# Mutating a minibinder against LptC

The target was the LPS export ABC transporter periplasmic protein LptC, from Bacteroidales.

Target sequence: MRCGSSNARSNDASGLLIRHIRTQNDIGMRVMRKTGLSMAVTMALVIAAGSCTQETKVDISRSLNPAGMPSMVTHNISTLISDSGVTQYKIVAPVWYVYDEVDTPYWLFPKGLYLQKYDPKFNVVATVAADSARFFKMQKLWRLEGNVEMTKAPKDLFLSERVFWDQRRARLYSDTFIHIENETHILEGTGFESNERLTKYRILHPSGIFPVERDNLKPDPK

Starting binder: QEYERIQFEYDEDDDYDYDLIIEYHDDDDGDDGLPDDDDDVDDIGVLNVTDGNITYTFRFRRRRKR

Computed backbone of the complex, before any changes:
């Protein structure tokens, strides 16, 4: 079979250009379930050599040993976060680690995070869930990882493997797959950038399905 | 309710990368959209879809890979 040279000119009409971005090679759909990575099983367990030496003396240096340990551990958190007296978010997590004595202070939520965003009338307008999360305090940057699920009222669903929330720039972004669906459309891609409200966003290498009512296809009236 | 599906088509041999911008339009007049930016990006189609009180604008765009 020879190369078909019938080029996009037959497809270049603005309505027909959609056909150029429809492909069977939609890679985003294949990647949705890659979280079950084969784990690397390596490294023999380090045997605690040098017998358990118990020293019970009070030592100021113990209070200055933060490297491997958090400054605080809190379990079963459910807390409201306010800005200028207006409640903005609720954070729920099984465990919250605080690392304040490291070069880059951060919070860690290793067993999951659930977050609700409110409007001024305390209605939930968005939610975020992830298998783990980090908040880098100086950068005001969240990194959400693992089965990231974001919702926006009334019925928008955003799925990814990793999402960054840059609070300084008020931006959400991901360089992994994104799956977006609601009653109007189903979209997928391999890159994502959005405002914090999820009301304007960009999808890289997009593919998907638009259910458009036939009435929207009527010609312009005279 | 009658509806019609529109599917995207992607040509791997194409010299272009594609993206899609979706924007909600409601009574909010704030402009907190994404940064405008790139002279290399061409709008190739715009679709407006209304669902109840919300209008969505879909902007199909392309840019040259090199």
């Amino acid at each position: 079979m020879r190369c078909g040279s019938s080029n996009a000119r037959s497809n270049d009409a603005s309505g027909l250009l959609i056909r150029h971005i429809r492909t069977q090679n939609d890679i985003g759909m294949r990647v949705m379930r890659k979280t079950g990575l084969s784990m690397a099983v390596t490294m023999a367990l380090v045997i605690a050599a040098g017998s358990c030496t118990q020293e019970t003396k009070v030592d100021i240096s113990r209070s200055l040993n933060p490297a491997g340990m958090p400054s605080m551990v809190t379990h079963n958190i459910s807390t409201l976060i306010s800005d200028s007296g207006v409640t903005q978010y609720k954070i729920v997590a099984p465990v919250w680690y605080v690392y304040d004595e490291v070069d880059t202070p951060y919070w860690l939520f290793p067993k999951g995070l659930y977050l609700q965003k409110y409007d001024p009338k305390f209605n939930v307008v968005a939610t975020v869930a992830a298998d783990s999360a980090r908040f880098f305090k100086m950068q005001k940057l969240w990194r959400l990882e693992g089965n990231v699920e974001m919702t926006k009222a009334p019925k928008d669903l955003f799925l990814s493997e990793r999402v960054f929330w840059d609070q300084r720039r008020a931006r959400l972004y991901s360089d992994t797959f994104i799956h977006i669906e609601n009653e109007t459309h189903i979209l997928e891609g391999t890159g994502f950038e959005s405002n914090e409200r999820l009301t304007k966003y960009r999808i890289l290498h997009p593919s998907g399905i638009f259910p458009v009512e036939r009435d929207n296809l009527k010609p312009d009236p005279k | 309710q009658e509806y019609e599906r529109i599917q995207f088509e992607y040509d791997e041999d194409d010299d272009y990368d594609y993206d899609l911008i979706i924007e909600y339009h409601d009574d909010d007049d704030g402009d907190d959209g994404l940064p405008d930016d790139d002279d290399d990006v061409d709008d190739i189609g715009v679709l407006n879809v209304t669902d109840g009180n919300i209008t969505y604008t879909f902007r199909f765009r392309r840019r040259r890979k090199r």

All structures and binding changes described here came from computational prediction, not from laboratory measurement.

## Design 1: R5Q and I6N

With R5Q and I6N, predicted affinity fell below that of the starting design. On the binder's first strand, Arg5 had rested against target Ile209, while Ile6 touched target Phe210 and Val212 and made a backbone hydrogen bond to Phe210. Gln5 found no stable partner, Asn6 only grazed Ile209, and neighboring backbone bonds disappeared. Polar asparagine probably suited this hydrophobic patch poorly, though either mutation could have been responsible.

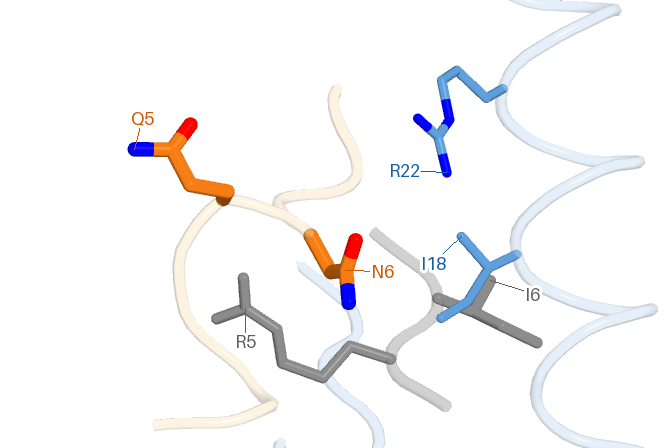
R5Q and I6N near target Ile18 and Arg22, with the old binder overlaid on the new pose (old side chains gray, new ones orange, target residues blue). In every panel, a dashed line is a polar contact in that particular model; the text follows the consensus of the predictions, so the two can differ.

## Design 2: E9F and D19N

The E9F and D19N variant was predicted to bind far more weakly than the starting design. Binder Glu9, in a loop, had lacked a lasting contact, while Asp19, on the second strand, had lain against target Arg202 and Leu204. Removing an acid beside arginine may have hurt, but the variant could not be placed reliably, leaving the cause uncertain.

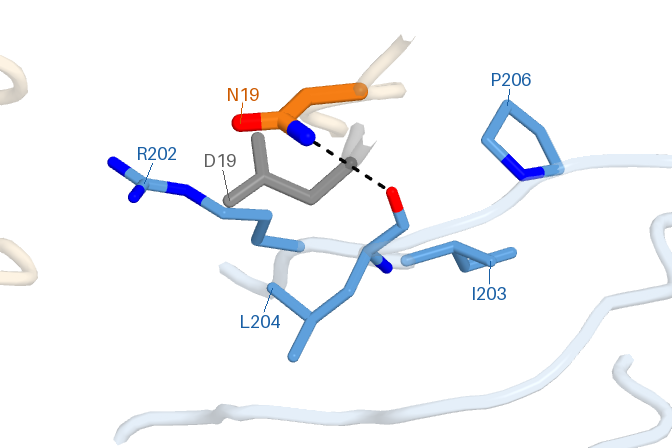
D19N beside target Arg202, Ile203, Leu204 and Pro206.

## Design 3: F58Y

Carrying F58Y, the binder was predicted to bind more strongly than the starting design. On its fourth strand, Tyr58 kept phenylalanine's contacts with target His185 and Phe210 and added a hydrogen bond to His185. The hydroxyl likely supplied a polar partner without sacrificing aromatic packing. This became the best design so far.

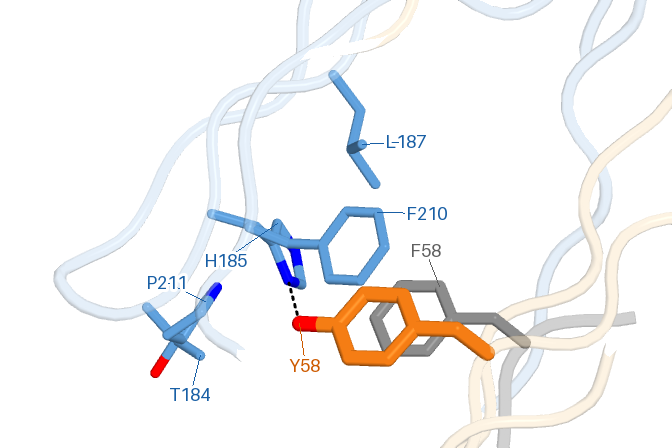
F58Y among target Thr184, His185, Leu187 and Phe210.

## Design 4: I6F and I22V

With I6F and I22V, predicted affinity stayed about level with the best design so far. Binder Phe6 preserved isoleucine's contacts and also reached target Ile18, Arg19, His20 and Leu217. On the second strand, the smaller Val22 held target Tyr201 but lost Leu187 and Ile203. Gain and loss may have cancelled, and neither mutation was kept.

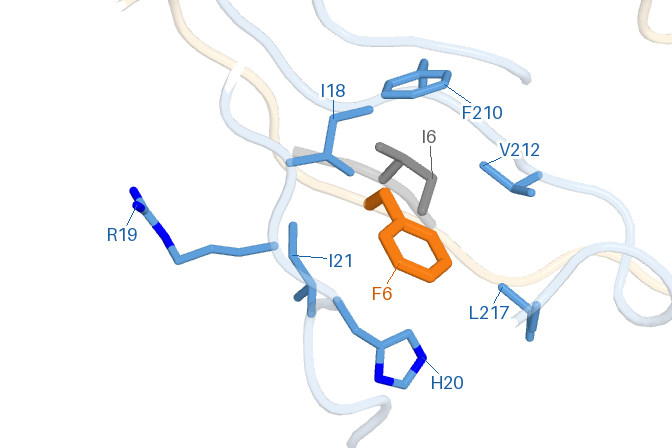
I6F near target Ile18, His20, Phe210 and Val212, with the old binder overlaid on the new pose.

## Design 5: Y24F

The Y24F variant was a far weaker predicted binder than the best design so far. Tyr24, on the binder's second strand, had hydrogen-bonded to target Asp156, Asn182 and Tyr201. Phe24 retained only its backbone bond and packing with target Thr199. Since the mutation removed just a hydroxyl, that group probably anchored the ring in this polar site.

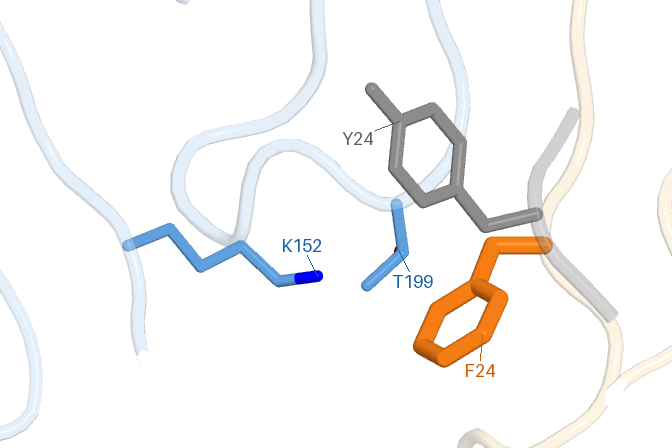
Y24F near target Lys152 and Thr199, with the old binder overlaid on the new pose.

## Design 6: E4V and R63Q

Carrying E4V and R63Q, the binder was expected to bind more weakly than the best design so far. Its Glu4 had formed a salt bridge with target Arg214 and a backbone bond with Val212. Val4 lost the bridge and paired with target Phe210 instead, so the first strand had slipped out of register. On the binder's fourth strand, Gln63 removed a positive charge near target Arg202, but any relief was apparently outweighed.

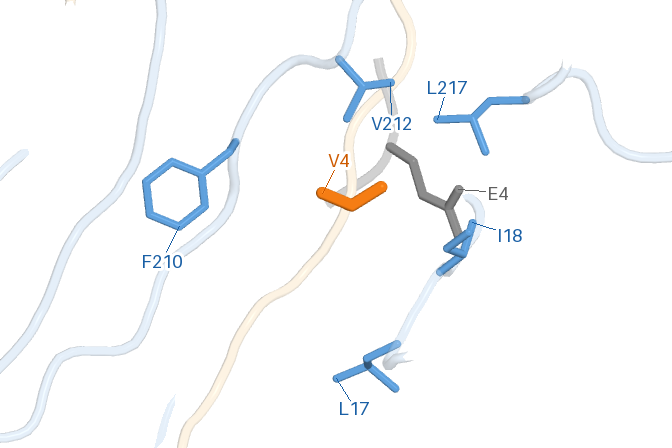
E4V near target Phe210, Val212 and Leu217, with the old binder overlaid on the new pose.

## Design 7: Y56K and Y58F

With Y56K and Y58F, predicted affinity dropped relative to the best design so far. On the binder's fourth strand, Lys56 gained a hydrogen bond to target Thr184 but lost tyrosine's contact with His185. Phe58 gave up the hydrogen bond to that same histidine. This agreed with Design 3, although it did not reveal the lysine's own effect.

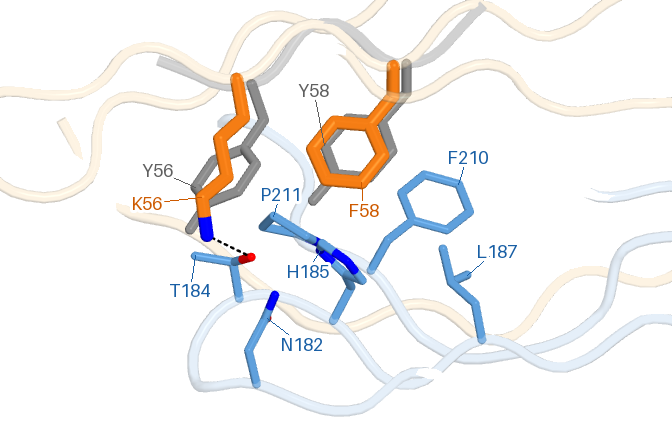
Y56K and Y58F near target Thr184, His185 and Phe210.

## Design 8: Y18R and L20M

The Y18R and L20M variant was predicted to bind far more weakly than the best design so far. On the binder's second strand, Arg18 lost tyrosine's backbone bond to target His205. Met20 kept its backbone bond to target Ile203 but traded contact with Leu187 for Phe210. Binder Phe8 also left Leu187, suggesting that the pair disturbed a shared hydrophobic cluster.

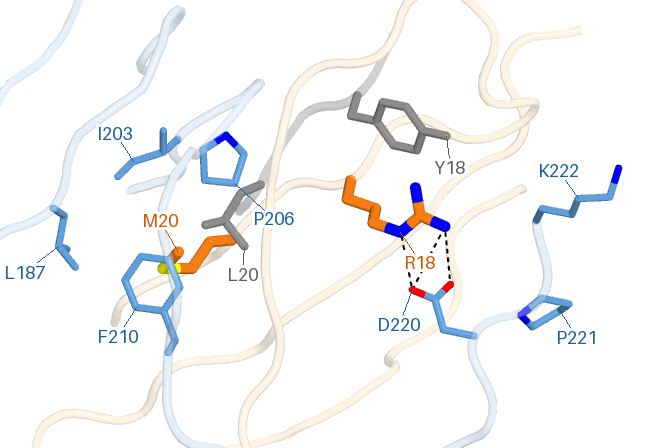
Y18R and L20M near target Leu187, Ile203, Pro206 and Phe210.

## Design 9: I22Y

Carrying I22Y, the binder had far lower modelled affinity than the best design so far. Its Ile22 had nestled among target Leu187, Tyr201 and Ile203. Tyr22 stayed with Tyr201 but touched Thr199 in place of the others, and the binder's first strand slid out of register. Valine had lost the same contacts in Design 4 with no net penalty, so tyrosine's bulk was the likelier problem.

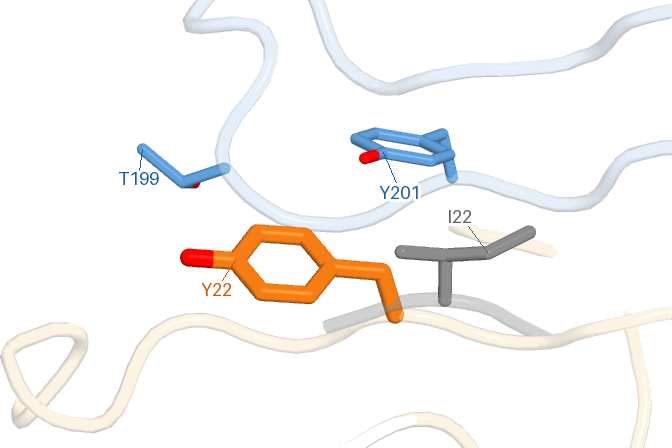
I22Y beside target Thr199 and Tyr201, with the old binder overlaid on the new pose.

## Design 10: L47V

With L47V, predicted affinity remained close to that of the best design so far. On the binder's third strand, Val47 still touched target Phe210, as leucine had, and also met Val212. Either aliphatic side chain seemed adequate, and leucine was retained.

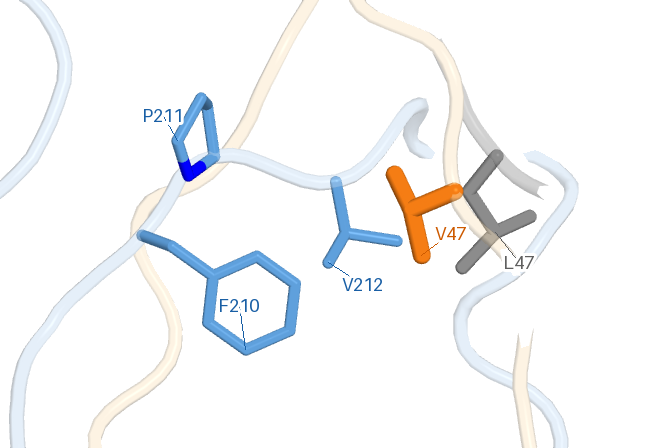
L47V beside target Phe210, Pro211 and Val212.

## Design 11: F8I and D19T

The F8I and D19T variant was a far weaker predicted binder than the best design so far. Binder Phe8, on the first strand, had fitted against target Leu187, Pro206, Ser207, Gly208 and Phe210, while Asp19 had formed a salt bridge with target Arg202. Losing either the broad ring or the charge could have been costly, but no trustworthy binding arrangement emerged to show which.

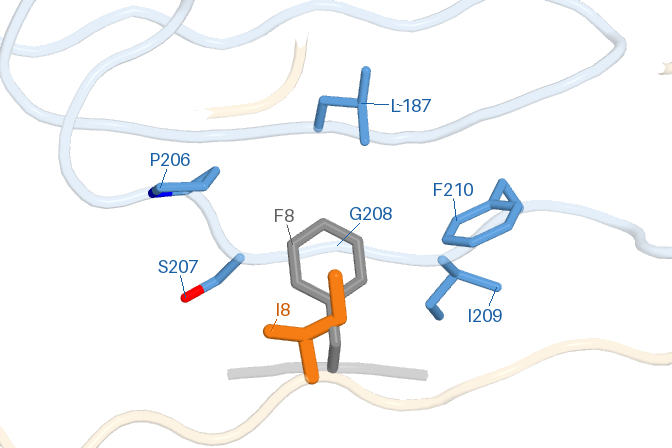
F8I near target Leu187, Pro206, Gly208 and Phe210, with the variant overlaid on the earlier pose.

## Design 12: D19V

Carrying D19V, the binder was expected to bind more weakly than the best design so far. Its Val19 lost the salt bridge to target Arg202 and merely brushed Leu204. This single mutation suggested that a hydrophobic side chain could not substitute for the acid, even beside a leucine.

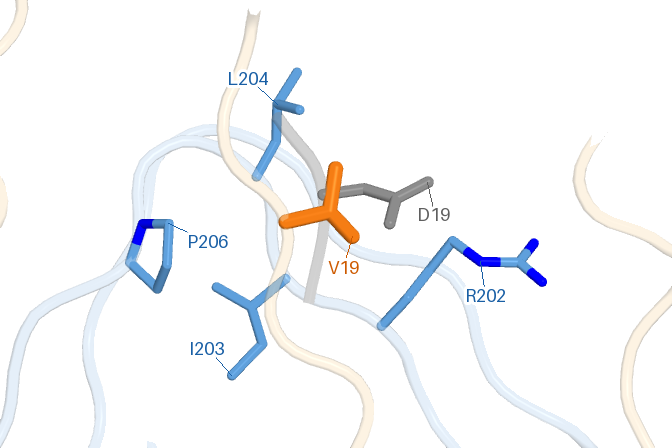
D19V near target Arg202 and Leu204, with the old binder overlaid on the new pose.

## Design 13: D19E and V49Y

With D19E and V49Y, predicted affinity rose above that of the best design so far. Binder Glu19 preserved the salt bridge to target Arg202 and the contact with Leu204. On the third strand, Tyr49 kept valine's contact with target Pro211 and extended to Thr184. The binder also repositioned, with its Gln1 hydrogen-bonding to target Glu213. Greater reach at either position might explain the gain. Both mutations joined F58Y in the new best design so far.

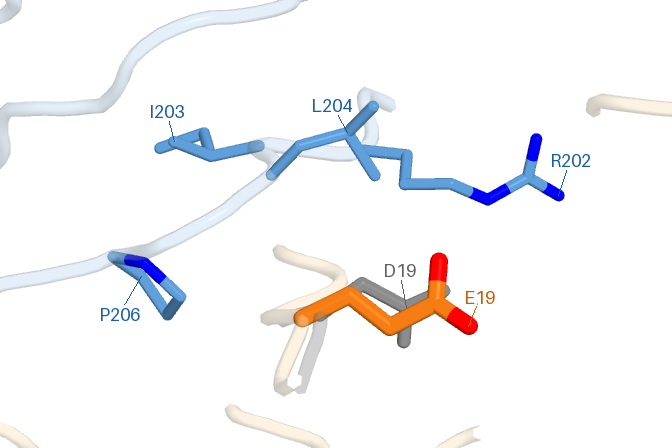
D19E near target Arg202 and Leu204, with the old binder overlaid on the new pose.

## Design 14: E2D and E19D

The E2D and E19D variant was predicted to bind more weakly than the best design so far. In the binder's N-terminal loop, Asp2 lost glutamate's salt bridge and backbone bond to target Arg214. Binder Asp19 still touched target Arg202 but no longer formed a salt bridge. Aspartate had managed that bridge earlier, so length may have mattered only in this arrangement, and the two shortenings could not be separated.

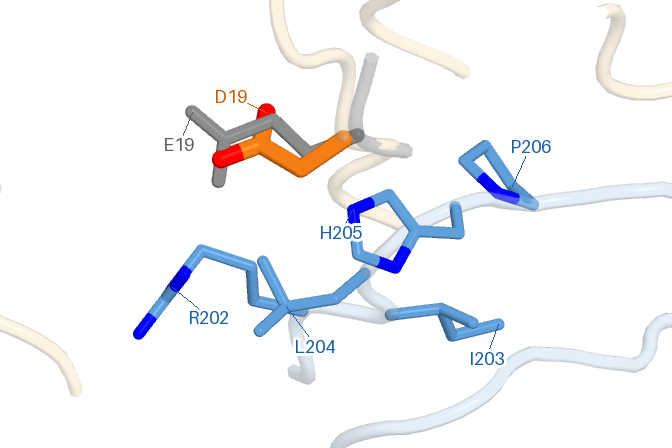
E19D beside target Arg202, Leu204 and His205.

## Design 15: E19K

Carrying E19K, the binder had far lower computed affinity than the best design so far. Its Lys19 replaced the salt bridge with a like charge near target Arg202 and made only glancing contacts. Repulsion plausibly drove the wider rearrangement, in which binder Phe8 lost target Leu187 and Gly208.

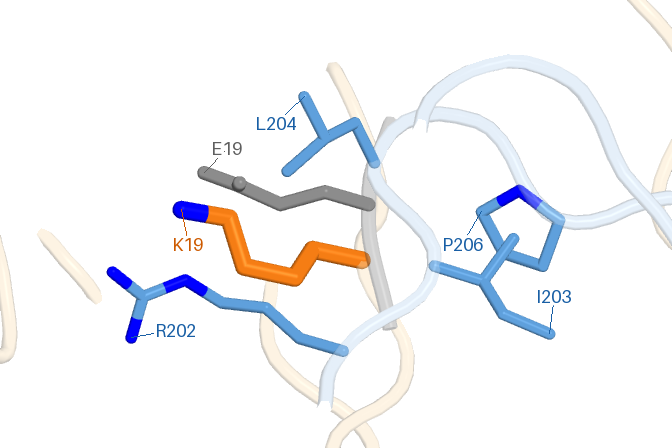
E19K beside target Arg202, Ile203 and Leu204.

## Design 16: Q7N and E19S

With Q7N and E19S, predicted affinity fell far below that of the best design so far. On the binder's first strand, the shorter Asn7 held target Ile209 but lost Arg22. Binder Ser19 touched target Leu204 but not Arg202. The result fitted the other losses of an acid at this position, though Q7N may have contributed.

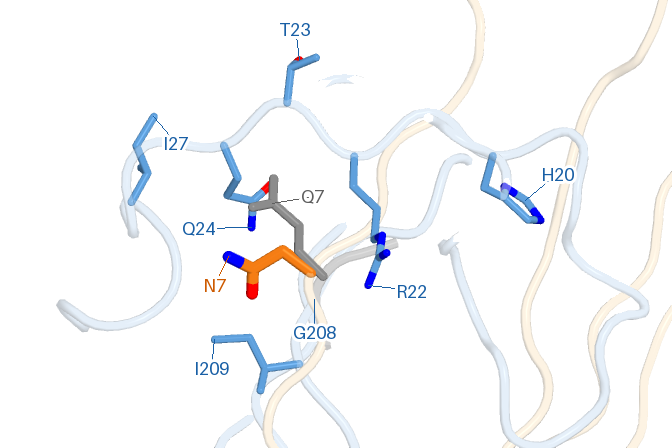
Q7N near target Arg22, Gly208 and Ile209.

## What LptC wants from a binder

The best design overall was Design 13, carrying D19E, V49Y and F58Y. It was predicted to bind far more strongly than the starting design, with a confidently modelled interface.

Final binder: QEYERIQFEYDEDDDYDYELIIEYHDDDDGDDGLPDDDDDVDDIGVLNYTDGNITYTYRFRRRRKR

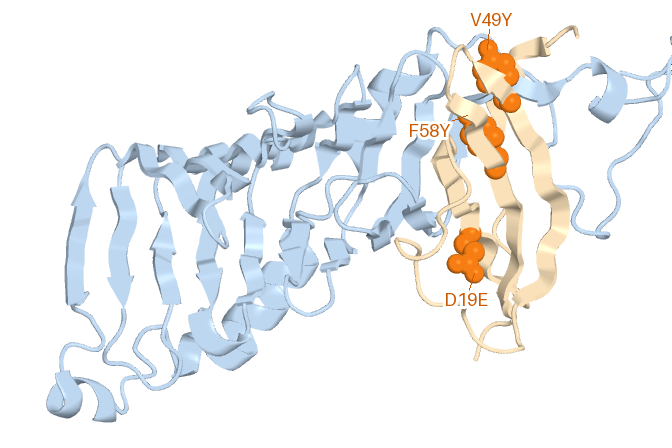
The final complex, with the target pale blue, the binder pale orange and side chains that differ from the start as orange spheres.

The predictions favored a binder whose first two strands paired backbone to backbone with the target, along target Gly208 to Arg214 and Thr199 to His205. Binder Phe8, Leu20 and Ile22 covered the hydrophobic patch around target Leu187. Hydrophobic side chains suited binder positions 6 and 47, with some latitude in size.

The clearest preferences were for an acid at binder position 19, facing target Arg202, and for hydrogen-bonding tyrosines at binder positions 24 and 58, facing target Asp156 and His185 respectively. Evidence for binder Glu2 and Glu4, near target Arg214, and for binder Tyr49 came only from paired mutations.

The predictions argued against a neutral or positive residue at binder position 19, a bulky ring at 22, removing the hydroxyl at 24 or 58, and changes that pushed the first strand out of register.